# Substitutions in an antibody Fv against nitrogen regulatory protein P-II

The target was bacterial nitrogen regulatory protein P-II: MKRMKKIEVVIDTIHLEHLISLLENRGFTGYTVIKDVYGKGERGLMIGDEVTGVFQNSYLFTICEEQQLNDVIEDLRKMLKKYGGVCIVSDVDWLIH

The starting Fv, numbered sequentially along each chain, was: VH: QVQLVQSGAEVKKPGASVKVSCKASGYTFDVNLMNWMRQAPGQGLEWMGWIDEELPVTKYADKFQGRVTFTLDTSISTAYMELSRLRSDDTAVYYCARGEEDDINAFHYWGQGTLVTVSS VL: DVVMTQSPLSLPVTLGQPASISCRSSQSLLYNPGMNFLHWYLQKPGQSPQLLIYKASNRASGVPDRFSGSGSGTDFTLKISRVEAEDVGVYYCMQYLNMLATFGQGTKLEIK

Structure prediction before any mutation:
């Protein structure tokens, strides 16, 4: 088991390629995407959460070392401030095989 | 009022590189995309890729991957496109373009274009 | 890769008459119900391209209302209700779904 960081992002699918490109340019080599998710947030928009106006959201997660997180976290904050969405960071134990 | 002003025409030999500039005014660089296109004489528009105006992220069209580099100088609000190992079929007018502040999906503003001629 | 196909490629029109340009995508450009990432540009002789219509049907600022866009999914149309001399140029459709742009071949509109 190896202690790592998990970055989870929910963002409008229209901006998903922008997010993926940021991660790849920062040397992230792996991530998982689940498209067509929805939820509810305090900003309302969920943004896909509006009954009448459904915007598609995507969920992405990636596992990284703390240094990789530190290198990208401010850029993620700027992107999400501009385009909306959420980012959660947690500690995880990665099952090495 | 947003303006994109590009550098002047250039003549290059095959195998050289060219660097075209695009100076922005009327807005401040932010999380948004500066796109690059080209148009060969008598031909249609071709997308080359984009660079984010604030974040360290670029995307290149597959055709140009490995030959093109986009950069920024934020101190003078200028984007650059450098194309290396030029061939005669790289002769084209090169354009920069971007969207509105809140709409990055359409190109609302275009530079005037820069003619690059590659001939021996 | 998304392929954009325009027709016709050459469009001679009598001044004051309507014109219609078709654009077809190899993949659906529909993002949400009612939202398609298809845009139209006009390049007048000697000029840079300019945005006419964004997201299939929205006129860009300053574009006359004789221009209209319609369509959804894979088939889109640009219409000019009454062609004027200033409408001469090459019209391009562009898709930008997933932030990878593709242009159609262009349609050259000329006055007969």
């Amino acid at each position: 088991m190896k202690r790592m960081k998990k970055i989870e992002v929910v963002i409008d699918t229209i901006h998903l390629e922008h997010l993926i490109s940021l991660l790849e340019n920062r040397g992230f080599t792996g991530y998982t995407v689940i498209k067509d998710v929805y939820g509810k947030g305090e900003r309302g928009l969920m943004i896909g959460d509006e009954v009448t106006g459904v915007f598609q959201n995507s969920y992405l997660f990636t596992i990284c070392e703390e240094q990789q997180l530190n290198d990208v976290i401010e850029d993620l904050r700027k992107m999400l401030k501009k385009y909306g969405g959420v980012c959660i960071v947690s500690d995880v134990d990665w099952l090495i095989h | 009022q947003v303006q994109l002003v590009q550098s002047g025409a250039e003549v290059k030999k095959p195998g050289a590189s060219v660097k075209v500039s695009c100076k922005a005014s009327g807005y401040t660089f932010d999380v948004n995309l500066m796109n690059w296109m080209r148009q060969a004489p008598g031909q249609g528009l071709e997308w080359m890729g984009w660079i984010d105006e604030e974040l360290p992220v670029t995307k290149y069209a597959d055709k140009f991957q490995g030959r093109v580099t986009f950069t920024l100088d934020t101190s003078i609000s200028t984007a650059y496109m450098e194309l290396s190992r030029l061939r005669s079929d790289d002769t084209a007018v090169y354009y920069c373009a971007r969207g509105e502040e809140d709409d990055i999906n359409a190109f609302h503003y275009w530079g005037q274009g820069t003619l690059v001629t590659v001939s021996s | 890769d998304v392929v954009m196909t325009q027709s016709p490629l050459s469009l001679p029109v009598t001044l004051g008459q309507p014109a219609s340009i078709s654009c077809r995508s190899s993949q659906s450009l529909l993002y949400n119900p009612g939202m398609n990432f298809l845009h139209w540009y006009l390049q007048k002789p000697g000029q840079s391209p300019q945005l006419l219509i964004y997201k299939a049907s929205n006129r860009a600022s300053g574009v006359p209302d004789r221009f209209s866009g319609s369509g959804s999914g894979t088939d889109f149309t640009l219409k000019i209700s009454r062609v004027e001399a200033e409408d001469v140029g090459v019209y391009y459709c562009m898709q930008y779904l997933n932030m990878l742009a593709t242009f159609g071949q262009g349609t050259k509109l000329e006055i007969k």

None of these binders was made or tested, so every structure and outcome is a prediction.

1. We begin in CDR-L1 with light Y31Q. The tyrosine hydrogen-bonded to target D12 and Q56 and lay against I14 and Q56. Relative to the running best, here the starting design, the variant was predicted to bind about the same, and it was not kept. Glutamine only grazed target T13 and Q56, so the contacts don't explain why it cost so little.

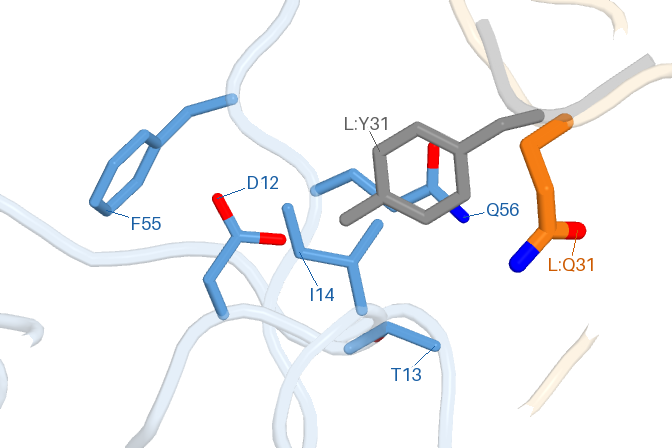
Light Y31Q, old side chain gray and new orange, with target D12, T13, I14 and Q56 in blue. The close-ups each come from a single predicted structure, whose polar contacts are dashed; the discussion ignores those that don't recur across predictions.

2. Next came heavy V31D in CDR-H1. The valine nestled against target K78, K82 and Y83, its backbone hydrogen-bonded to Y83. Compared with the running best, the substitution produced looser predicted binding and was dropped. No reliable pose emerged, but a nonpolar group may suit this spot better than a charge, despite the nearby lysines.

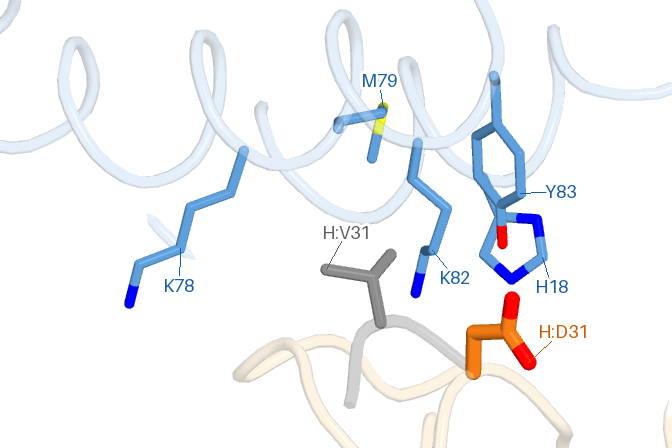
Heavy V31D with target K78, K82 and Y83.

3. Heavy L55V shortened a CDR-H2 leucine that touched target D75, K78 and M79. Following this substitution, the binder was expected to hold about as tightly as the running best, which stayed in place. Valine still reached target D75 and K78, suggesting that the M79 contact was dispensable.

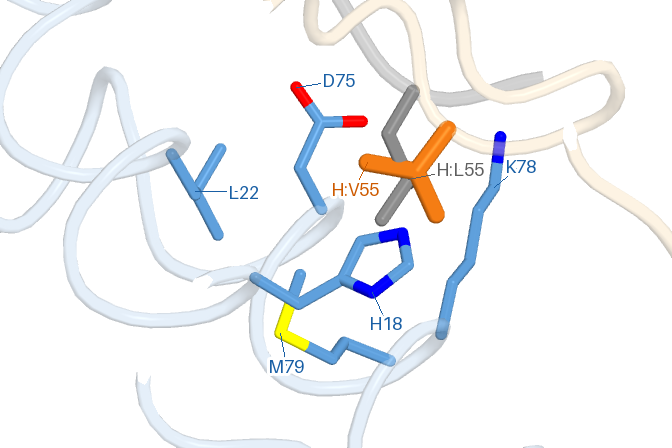
Heavy L55V with target D75, K78 and M79.

4. Light F37R replaced a CDR-L1 phenylalanine resting on target I14. Set against the running best, its predicted binding was judged far worse, and phenylalanine stayed. The variant could not be placed with confidence. Presumably a charged arginine made a poor partner for the hydrophobic isoleucine.

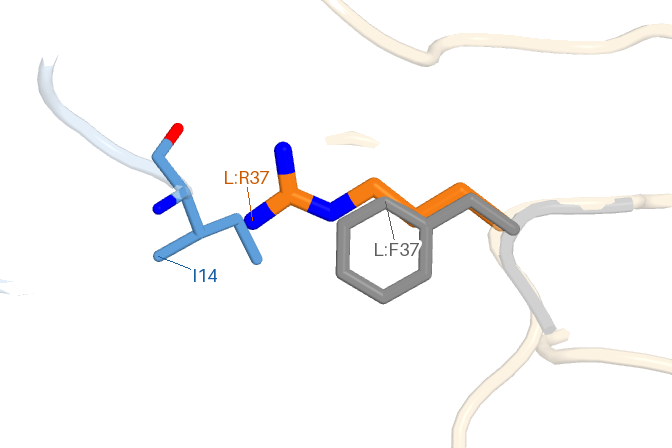
Light F37R laid onto the earlier design's pose, with target I14.

5. In CDR-L3, light M99L changed a methionine lying against target E17 and H18. The variant was predicted to gain affinity and became the running best. Leucine touched the same residues, while a hydrogen bond appeared between the heavy V31 backbone and target K82, and another vanished between light Y31 and the target Q56 backbone. The contacts offer no clear explanation, though the less flexible leucine may have been easier to hold in place.

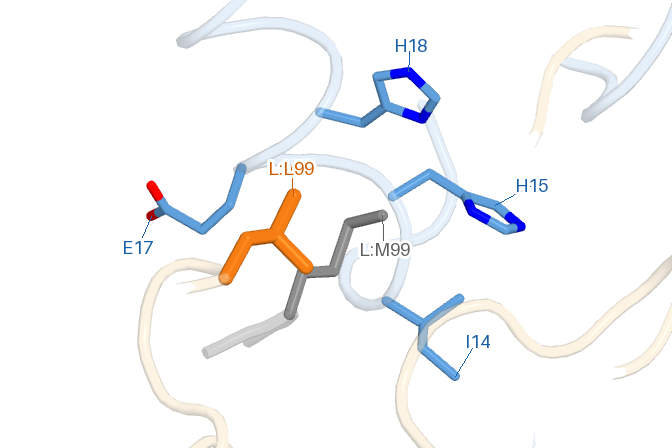
Light M99L with target E17 and H18.

6. Heavy P56G replaced a CDR-H2 proline that leaned on target D75. Relative to the running best, it was predicted to bind far better, and it was carried forward with light L99. Glycine merely brushed target N25, but heavy L55 gained a backbone hydrogen bond to target R26 while letting go of M79. The hydrogen-bond changes of trial 5 also reversed. Glycine's freedom plausibly let the loop settle in a way that proline had prevented.

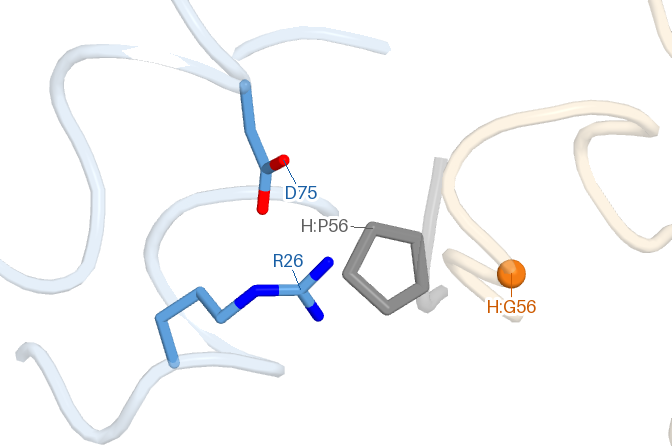
Heavy P56G with target R26 and D75.

7. In the same loop, heavy D52L changed an aspartate that touched and hydrogen-bonded to target H18. Compared with the running best, this produced looser modelled binding and was set aside. Leucine only skimmed target H18, M79 and Y83, and heavy W50 lost its hold on H18. The histidine seemed to need a polar partner here, which leucine could not supply.

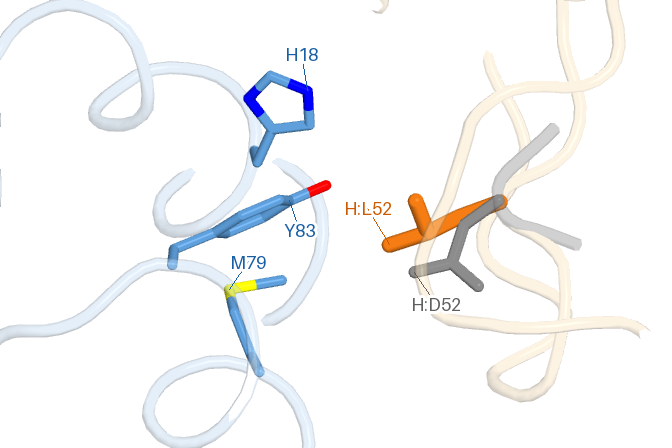
Heavy D52L with target H18, M79 and Y83.

8. Heavy W50H, also in CDR-H2, replaced a tryptophan covering target H18 and S21. Following this substitution, the binder was expected to bind far less tightly than the running best, so tryptophan remained. There was no trustworthy pose to inspect, but a smaller, more polar ring probably could not stand in for the broad indole surface.

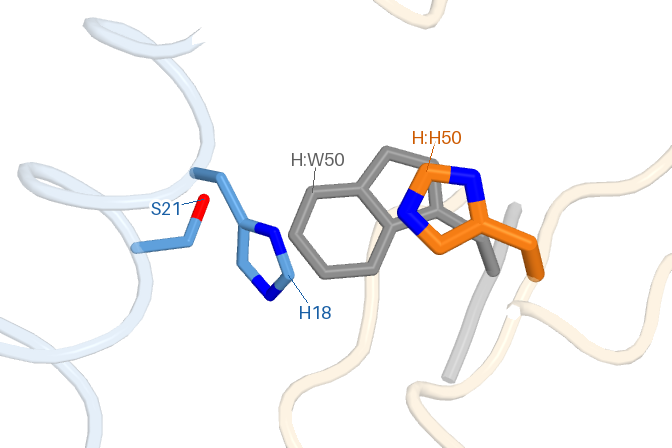
Heavy W50H with target H18 and S21.

9. Heavy L33T altered another neighbour of target H18, a leucine that met it from CDR-H1. Its computed binding was judged about equivalent to that of the running best, which was retained. Threonine scarcely reached the histidine, and the heavy E101 backbone lost its hydrogen bond to target K82. Apparently neither interaction was decisive.

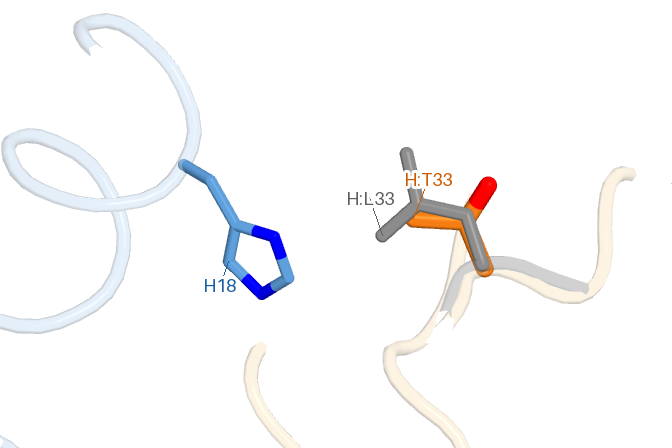
Heavy L33T with target H18.

10. Heavy V31D was then tried on the updated design, where valine still met target K78, K82 and Y83. The variant was predicted to lose affinity against the running best and was discarded. Aspartate only grazed target K82. Heavy D30 lost its salt bridge to that lysine, and heavy E54 switched to it from target K78. The extra acid seemed to reshuffle existing charge pairs while giving up valine's packing.

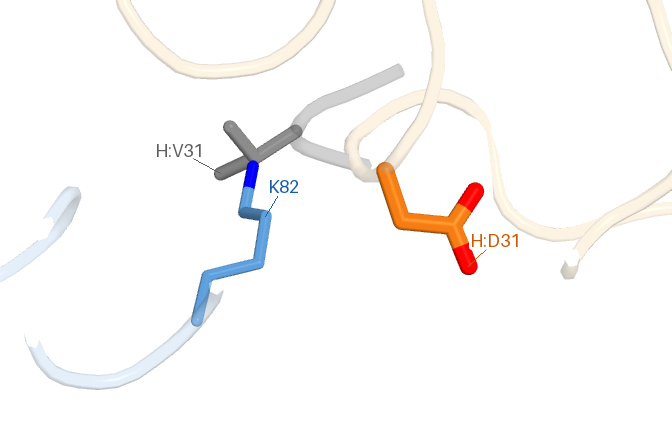
Heavy V31D with target K82, the old binder laid onto the new pose.

11. Heavy L55T changed the CDR-H2 leucine that now lay against target D75 and K78, its backbone hydrogen-bonded to R26. Relative to the running best, it was predicted to bind far worse, and leucine stayed. No dependable pose was found. Similarly shaped valine had been tolerated, which points to threonine's polar hydroxyl, although valine was tried before the neighbouring proline became glycine.

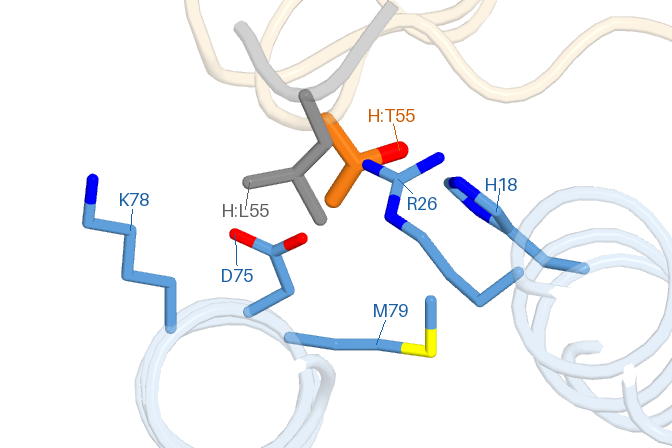
Heavy L55T laid onto the earlier design's pose, with target R26, D75 and K78.

12. Further along CDR-H2, heavy V57Y replaced a valine touching target S21, L22 and N25. Compared with the running best, it produced far looser predicted binding and was not kept. Tyrosine retained those contacts and added hydrogen bonds to target H18 and the backbones of H18 and L22. But the pose shifted, separating heavy W50 from target H18 and breaking the backbone hydrogen bonds of heavy L55 and T58 to target R26 and N25. Accommodating the ring probably cost more than its new bonds returned.

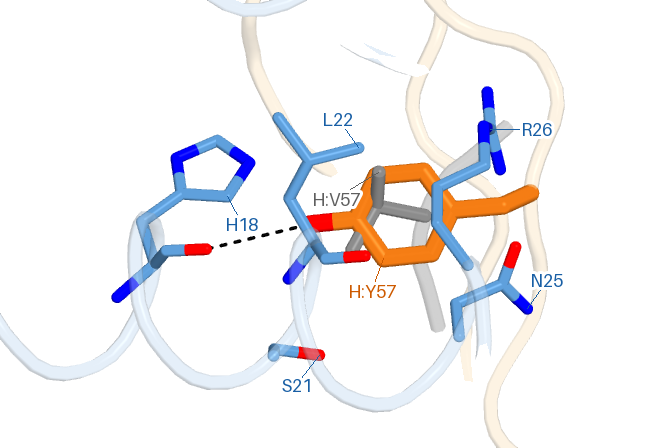
Heavy V57Y with target H18, S21, L22 and N25.

13. Heavy V31Q put a neutral amide where the CDR-H1 valine met target K78, K82 and Y83. Following this substitution, the binder was expected to hold less tightly than the running best, and valine remained. Glutamine found no lasting contact, and heavy D30 lost its salt bridge to target K82. Taken with aspartate, this suggested that losing compact, nonpolar packing was costly even without an added charge.

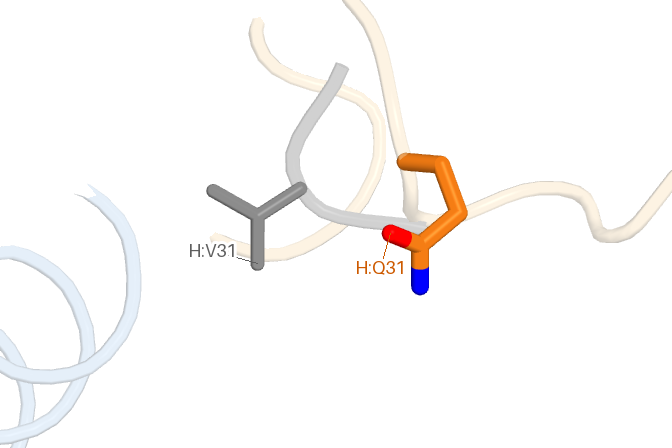
Heavy V31Q, the old binder laid onto the new pose, with no target residue near enough to draw.

14. In CDR-H3, heavy N105Y enlarged an asparagine that just brushed target I14. Set against the running best, its modelled binding was judged worse, and it was dropped. Tyrosine touched and hydrogen-bonded to target H15, but heavy D30 lost its salt bridge, and heavy V31 came away from target K78 and Y83. The local gain apparently came at the expense of CDR-H1.

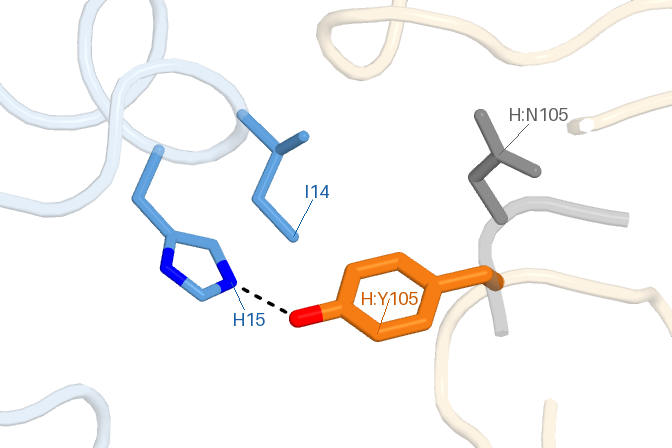
Heavy N105Y with target I14 and H15.

15. Light P33I replaced a CDR-L1 proline resting on V54, in a target loop. The variant was predicted to keep roughly the affinity of the running best, which stood unchanged. Isoleucine made no persistent contact, so the proline's packing probably contributed little.

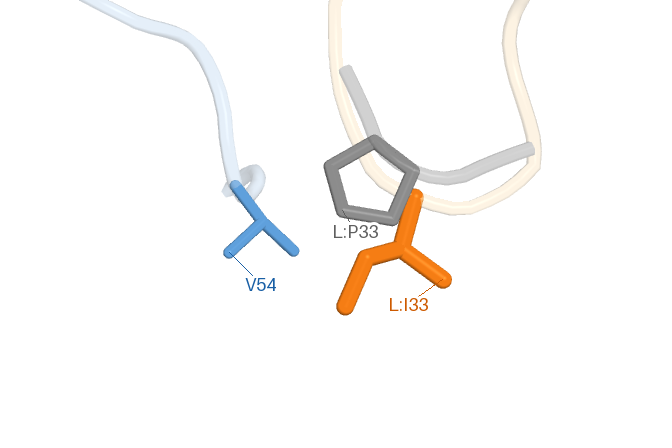
Light P33I with target V54.

The best design overall carried light M99L and heavy P56G. Its interface was confidently modelled, and it was predicted to bind far better than the start: VH: QVQLVQSGAEVKKPGASVKVSCKASGYTFDVNLMNWMRQAPGQGLEWMGWIDEELGVTKYADKFQGRVTFTLDTSISTAYMELSRLRSDDTAVYYCARGEEDDINAFHYWGQGTLVTVSS VL: DVVMTQSPLSLPVTLGQPASISCRSSQSLLYNPGMNFLHWYLQKPGQSPQLLIYKASNRASGVPDRFSGSGSGTDFTLKISRVEAEDVGVYYCMQYLNLLATFGQGTKLEIK

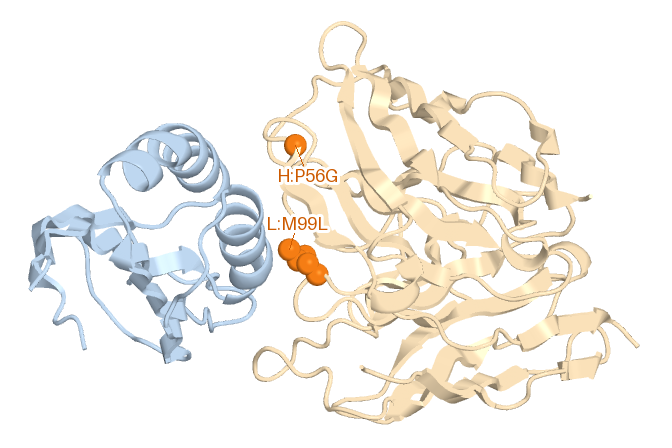
The whole final complex, target pale blue and binder pale orange, with light M99L and heavy P56G as orange spheres.

So what did this target want from a binder? Along its helices, the predictions favored a broad aromatic at heavy 50 and a hydrogen-bonding partner at heavy 52, both facing target H18. They favored nonpolar heavy 55 against target D75 and K78, flexible glycine at heavy 56, and compact valine at heavy 57 against target S21, L22 and N25. Beyond CDR-H2, they preferred small, nonpolar heavy 31 against target K78, K82 and Y83, a hydrophobic ring at light 37 on target I14, and leucine at light 99 beside target E17 and H18. Salt bridges from heavy D30, E54 and K59 persisted, though those positions were never varied. Light 31, light 33 and heavy 33 each tolerated the one substitution tried. The predictions argued against polar or charged replacements at heavy 31, heavy 55 and light 37, and against bulky rings at heavy 57 and 105, even when those rings made new hydrogen bonds.